The target is large ribosomal subunit protein bL25 from Nitratidesulfovibrio vulgaris: MSELKTLSVRKRDGLGKGANRKLRAKTLVPGVFYNAEGLNVPIEMDTLPVEKLFEAVGRTTVFNIEVDDNGTKSTHPALFWQIQYHPVKNRFSHIDFRGVDLEKPVKIRVPLEFTGTAKGVKVGGKLEVYREALDISAKPLQMPSKITIDLTDLEIGKTISVNDLPLGEGVCAVADRNFAIVAVVSPKGEE

The starting binder is an antibody Fv, numbered sequentially along each chain: VH: EVQLVESGGGLVQPGGSLKLSCAASGFTISPDSMNWVRQAPGKGLEWVARINPEIYDYDTYYADSVKDRFTISRDDSKNTAYLQMNNLKTEDTAVYYCARQPLRSENYFAYWGQGTLVTVSS VL: QTVVTQEPSLTVSPGGTVTLTCGSSTGAVTTGNNANWVQQKPGQAPRGLIGSTNNRASGTPARFSGSLLGGKAALTLSGVQPEDEAEYYCLLGVGGGRVFGGGTKLTVL

This is the structural model for those sequences.
């Protein structure tokens, strides 16, 4: 089993807009960690390590968050959940971390990646993309970072819908119907 | 202004049922855990049940004293939490409070309703 | 079955300092128990004061502070006011559930 990346954070006592401003001036990012058992822990962390972690894991890959409360440490599997950015500097201004249970599925919006050139487009059809992401249910360790959809064989008048997707074992789309994701249509509309 | 208003209390015989409602206004309950807490006359507070928001699949937790008799639920579109109470016993007599538990906010149990009285008596 | 234990009653003079404690039958109280402190005055609904061990809720006076002390959650009132006379409940998280302590009746004399 692969070892998860770990982010070290500290529990903080200072709260509110003034305290958050002081942290950011010291190259620290304020945040919160919460979980299904009702834990809510205000935290702070060093800016560079958390930025490097986000580059590696994004919003889809589970990691360990190590919370240091005055020398007492606890470690929890977590995801990046909500991120607020400084409006000018494009730096984190506040981060929510969502604690997860590795044995329970989570629902995450996963980006779609389209590859290849559709047959229908090569003969004059128009590609229409209706969705760029999809809600996916999977256990945290099985969650894909993206779903790749090969367009190569897609012809004019044909559609790729949710149920057509090549999802792996333990990975399910969260959809109330079999909606369309991408299609190739006639240049003058449907025939 | 943040408000929680409980309703549905009343007099019921042992073995009966009641459904309590907790209507929220001034905020949306959808990101929060919601709790029911009761207080028997002249007694302390007793936590009854909790329901998580959608991010945690609306998971529910119950005190042992009410497990299998009470069901907590929510309807986020109506901004309301519920407590279905079945097979009521005289020891369930209490004022029932609804209390908000935000996931993301430092306002821990700051907001409670005024309570609704449930009396279970022959 | 977790039992949360609080002092049944405490007395303090106006302007004095008092510390209420909250212990768990299953072991030391830690950050993972998410200790909360709730105030209730006679005839009123409860009001949350402290969450996450030591974080004051909005509107909680600065004279209230929370901590972990000797394996227990603690609520310290410094510079006690007559209006602080109330019952104080500790609430601890246990396995997704919650357990209230029996409450401490604080008398200000």

All structures and binding changes here come from computational prediction, and none is measured at the bench.

Following H:E106D, the complex in the first round shows essentially unchanged predicted binding, so the starting design remains the baseline. (H: and L: mark the binder's heavy and light chains, and target residues have no prefix.) H:E106, in CDR-H3, only grazes L15 and P42, and the shorter aspartate makes no lasting contact. There seems to be little here to lose.

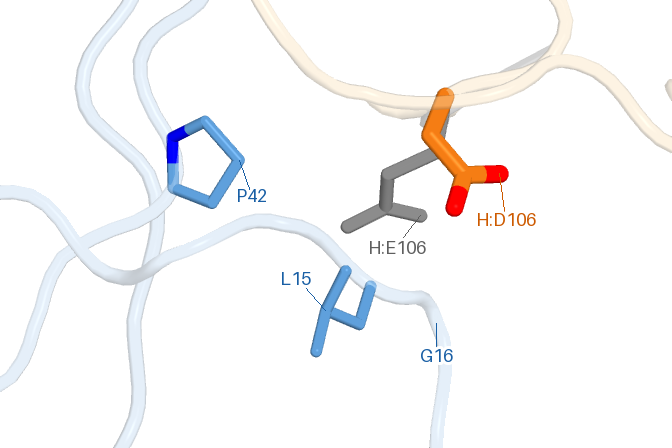
H:E106D near L15, G16 and P42, with the old side chain in gray, the new one in orange and target residues in blue. Here and below, any dashes link polar atoms that lie close in one sampled model; the text follows the consensus of the predictions, so the two can differ.

The H:R50I form of the binder is predicted to grip the target far less tightly, and is set aside. In CDR-H2, H:R50 hydrogen-bonds to the backbone of A36 and lies against E37. Isoleucine is shorter and has no side-chain donor, which plausibly explains the loss, but the mutant cannot be placed reliably enough to inspect its contacts.

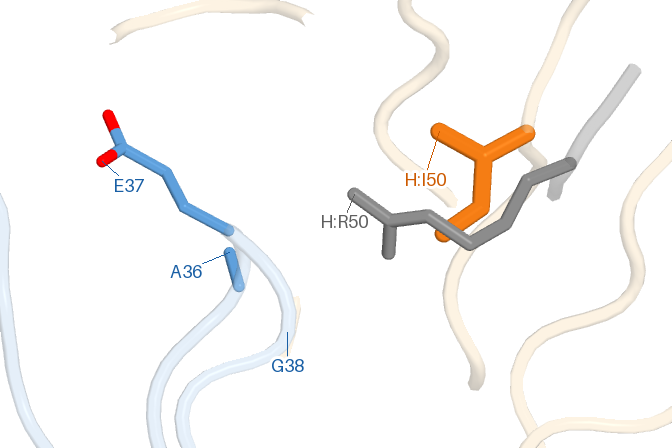
H:R50I beside A36, E37 and G38.

The H:N52Q mutant is expected to bind far less avidly than the baseline, which stays. H:N52, also in CDR-H2, makes another hydrogen bond to the A36 backbone. Glutamine offers the same amide one methylene farther out, yet the complex no longer settles into a dependable arrangement. This suggests that reach matters here as much as the chemical group.

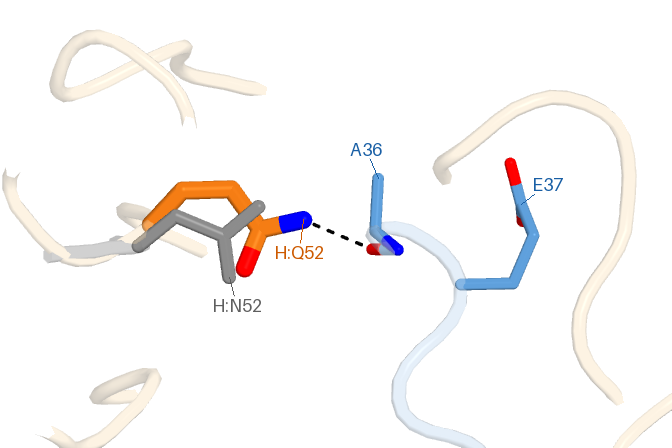
H:N52Q beside A36 and E37.

Put simply, L:G32E makes this binder stick more tightly in the prediction, and it becomes the baseline. Glycine at this CDR-L1 position has no persistent contact, whereas glutamate just reaches S74 and H76 on a target strand. A polar side chain probably suits these polar neighbours, though so light a touch explains the gain only in part.

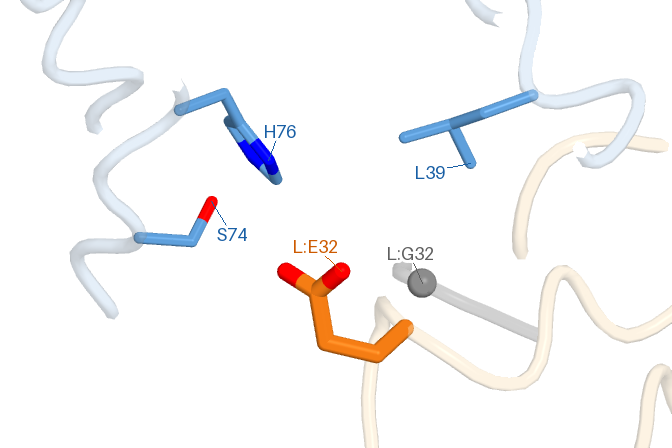
L:G32E with L39, S74 and H76.

Following H:Y56R+L:N34D+L:N54Y, the complex shows severely impaired predicted binding, and none of the three is kept. In the baseline, H:Y56 of CDR-H2 rests against N35, A36 and R98 and hydrogen-bonds to the backbones of Y34 and G99. L:N34 of CDR-L1 bonds to the G38 backbone and touches L39, while L:N54 of CDR-L2 bonds to K11 and D69. The mutant has no trustworthy placement, and this round cannot apportion the blame.

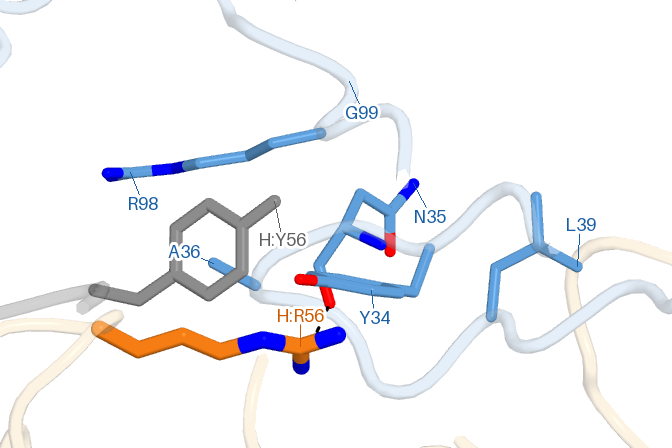
H:Y56R among Y34, N35, A36, L39, R98 and G99.

The H:D59W+L:G96N+L:R98N form is modelled as gripping far less tightly, so the baseline holds. Tryptophan still leans on K104 but cannot make the salt bridge that H:D59 supplies from CDR-H2. In CDR-L3, L:G96 brushes E37 and L:R98 hydrogen-bonds to its backbone, and neither asparagine keeps a contact. The lost polar pairings are a likely cause, although no single mutation is isolated.

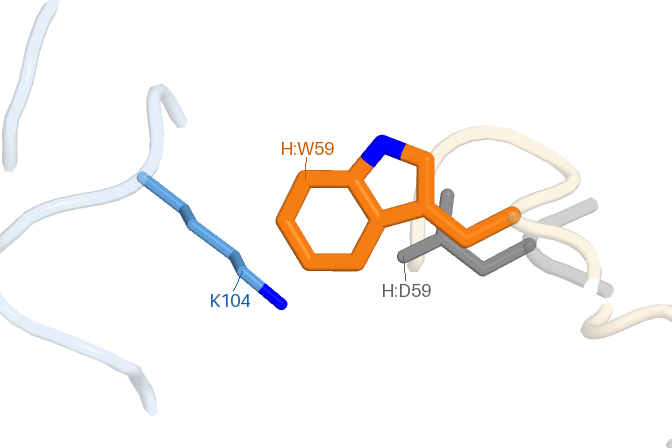
H:D59W next to K104.

The H:S33M mutant should, by prediction, bind more avidly than the baseline, and the mutation is carried forward alongside L:G32E. Serine at this CDR-H1 position does not engage the target. Methionine reaches A36 and G38, and elsewhere H:E106 settles against P42. Alanine and glycine leave room around the backbone, which a long, flexible, nonpolar side chain probably fills.

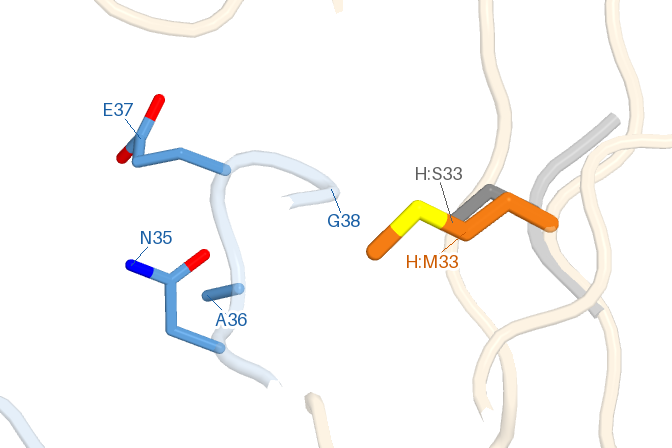
H:S33M alongside N35, A36, E37 and G38.

In short, H:I55A+H:Y56F+H:L103F makes the modelled binder stick far less tightly, and the set is dropped. H:I55 in CDR-H2 presses on W81 and R98 and bonds to R98 through its own backbone, whereas alanine only skims them. H:F56 packs against Y34, N35, A36 and R98 but lacks the tyrosine's hydrogen bonds. H:F103, in CDR-H3, keeps the leucine's contact with Y34 and its backbone bond to N40. Nearby, however, H:R104 loses a hydrogen bond to Q82, and H:S105 and H:Y108 lose bonds to N40. Any of the three mutations could contribute.

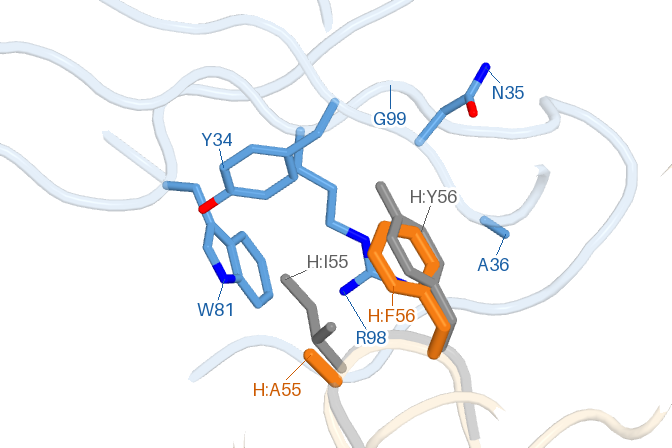
H:Y56F and H:I55A with Y34, N35, A36, W81, R98 and G99.

Following H:L103F alone, the complex again shows greatly impaired predicted binding, and the baseline stays. The ring still meets Y34, but the backbone bonds from H:103 and H:S105 to N40 are gone, as is the bond from H:R104 to Q82. A new bond between L:T31 and D69 does not compensate. The bulkier side chain probably displaces CDR-H3. It could account for the previous round by itself, although that does not clear the other two mutations.

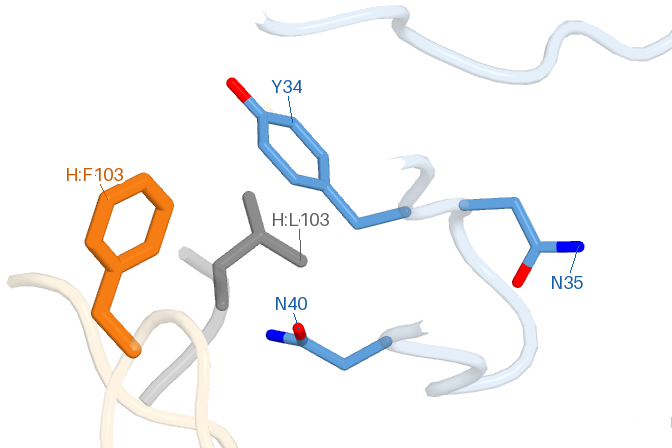
H:L103F beside Y34, N35 and N40.

The H:Y56F+H:E106S+L:N55I form is predicted to grip more tightly, and all three mutations join the baseline. In CDR-L2, L:N55 touches only P42, while isoleucine spreads over D13, L15 and P42, a partly nonpolar patch that plausibly suits it. H:F56 gives up the tyrosine's bonds to the target backbone but lies against Y34, N35, A36 and R98. H:S106 lets go of G14 and P42.

Elsewhere, the framework residue H:Y61 gains a bond to the A36 backbone, and L:T31 closes on K11 and V41. Bonds from H:R104 to Q82, H:S105 to N40 and L:R98 to E37 disappear. No one mutation can take the credit, but those bonds and the tyrosine hydroxyl are evidently dispensable in this setting. Two of the same bonds vanish with H:L103F, so their loss is unlikely to explain that result alone.

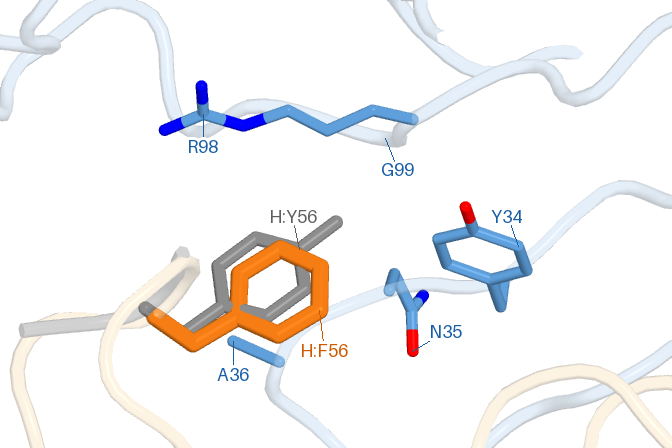
H:Y56F among Y34, N35, A36, R98 and G99.

The H:F56S mutant is expected to bind far less avidly than this new baseline, and is rejected. Serine removes the ring that spans Y34, N35, A36 and R98, and no convincing bound arrangement remains. Since both tyrosine and phenylalanine serve here, the broad aromatic surface is probably what counts.

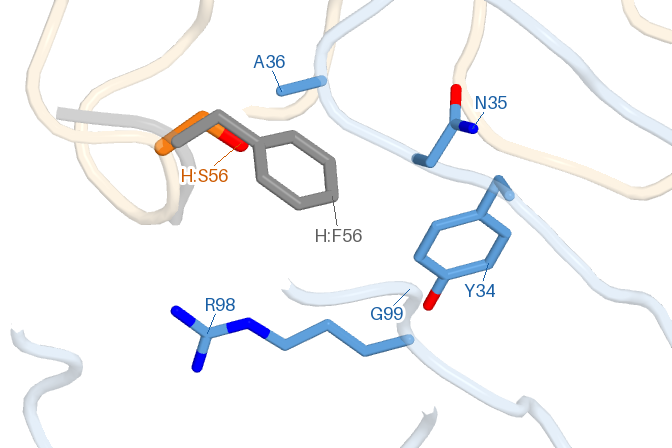
H:F56S, laid onto the earlier design's pose, with Y34, N35, A36, R98 and G99.

Put simply, H:I55F+H:Y108S+L:E32S makes the binder stick less tightly in the prediction, and is not kept. H:F55 preserves the isoleucine's contacts with W81 and R98 and adds Y34. L:E32 by now hydrogen-bonds to S74 and H76, and serine keeps those bonds while losing the packing against S74. In CDR-H3, H:Y108 both bonds to N40 and rests on it, whereas serine falls out of contact. H:Y61 also loses its bond to A36, while H:R50 gains contact with E37 and L:T30 with T72. Losing the tyrosine is the most visible cost, but it is not tested alone.

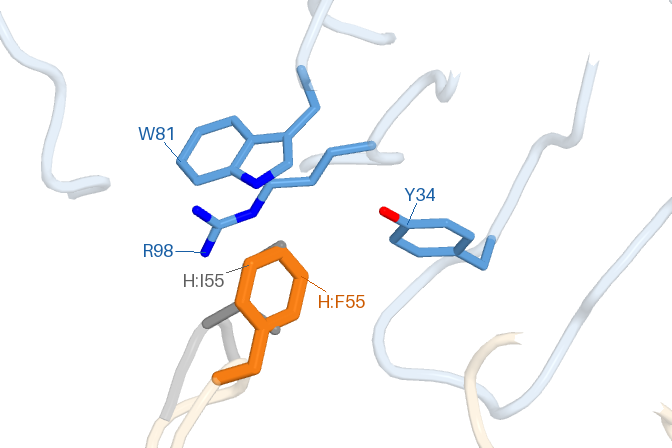
H:I55F with Y34, W81 and R98.

Following H:R104S+L:N34Y+L:I55S, the complex shows impaired computed binding, and the baseline stands. H:S104 still touches Y34 but forfeits the arginine's salt bridge to D96. L:Y34 lies across E37, G38 and L39 without the asparagine's bond to the G38 backbone, and L:S55 leaves D13, L15 and P42 altogether. Contacts from H:F56 to R98, H:Y61 to A36 and L:T31 to K11 also lapse. The missing charge pair and the vacated patch are both reasonable suspects.

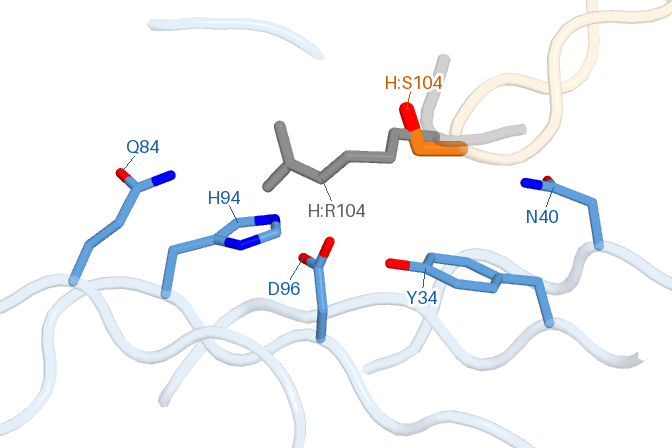
H:R104S with Y34, N40, Q84, H94 and D96.

The L:N34D form is predicted to grip about as tightly as the baseline, and is not adopted. Aspartate matches asparagine in size and stays against L39, but it lacks the amide donor and loses the bond to the G38 backbone. That bond appears to matter little. Suspicion for the fifth round therefore shifts toward H:Y56R or L:N54Y, though the baseline has changed since then.

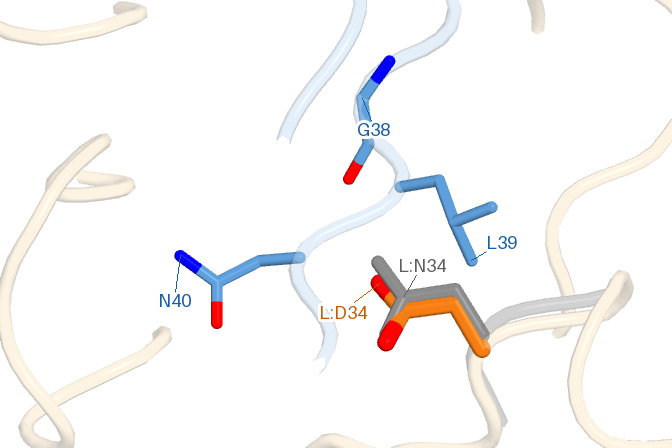
L:N34D beside G38, L39 and N40.

The H:F56D mutant should bind far less avidly than the baseline, according to the prediction, and is discarded. Aspartate forms a salt bridge with R98, but of the ring's packing only the contact with A36 survives. H:I55 stops packing against R98, H:Y61 loses A36 and L:T31 loses K11. Restored bonds from H:R104 to Q82 and H:S105 to N40, plus a contact between L:I55 and K11, do not make up the difference. A well-matched charge is apparently a poor substitute for the ring.

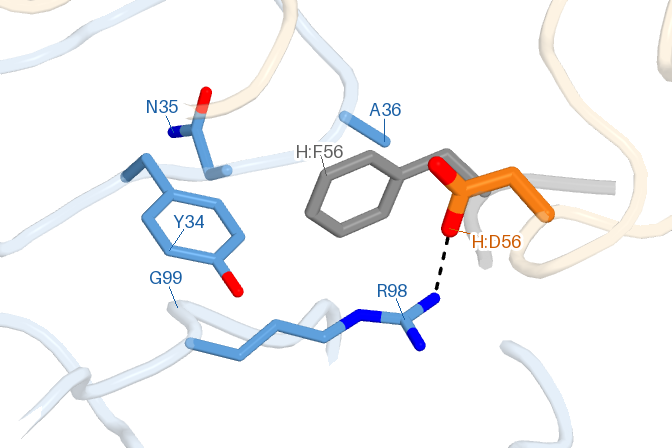
H:F56D among Y34, N35, A36, R98 and G99.

The highest-ranked design of the series carries H:S33M+H:Y56F+H:E106S+L:G32E+L:N55I. It is predicted to bind far better than the start, with a confidently modelled interface.

Its sequence is: VH: EVQLVESGGGLVQPGGSLKLSCAASGFTISPDMMNWVRQAPGKGLEWVARINPEIFDYDTYYADSVKDRFTISRDDSKNTAYLQMNNLKTEDTAVYYCARQPLRSSNYFAYWGQGTLVTVSS VL: QTVVTQEPSLTVSPGGTVTLTCGSSTGAVTTENNANWVQQKPGQAPRGLIGSTNIRASGTPARFSGSLLGGKAALTLSGVQPEDEAEYYCLLGVGGGRVFGGGTKLTVL

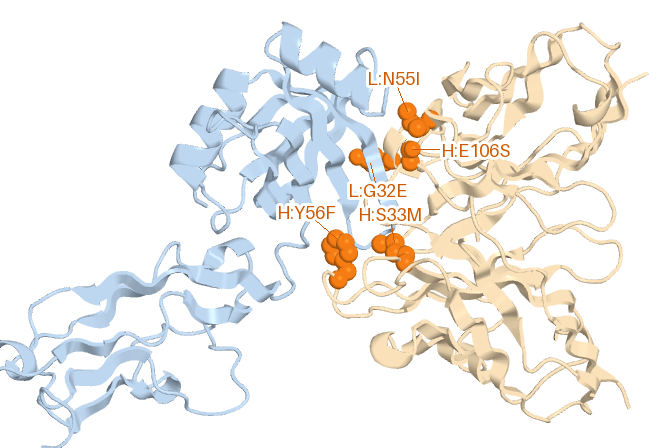
The whole final complex, with the target in pale blue, the binder in pale orange and side chains that differ from the start as orange spheres.

The predictions favor a binder that covers the target from Y34 to P42, together with W81 and R98. The clearest preferences are for an aromatic ring at H:56, leucine at H:103 against Y34, and H:R50 and H:N52 as donors to the A36 backbone. Methionine at H:33 adds packing over A36 and G38, and glutamate at L:32 gives S74 and H76 a polar partner.

With less certainty, because the evidence comes from combined mutations, they favor isoleucine at L:55 against L15 and P42, a sizeable nonpolar residue at H:55 and tyrosine at H:108 on N40. The same caution applies to the salt bridges from H:D59 to K104 and from H:R104 to D96. Both H:106 and L:34 tolerate aspartate.

The changes to avoid are a small or charged residue at H:56, a bulky ring at H:103, isoleucine in place of the donor at H:50 and even a slightly longer amide at H:52.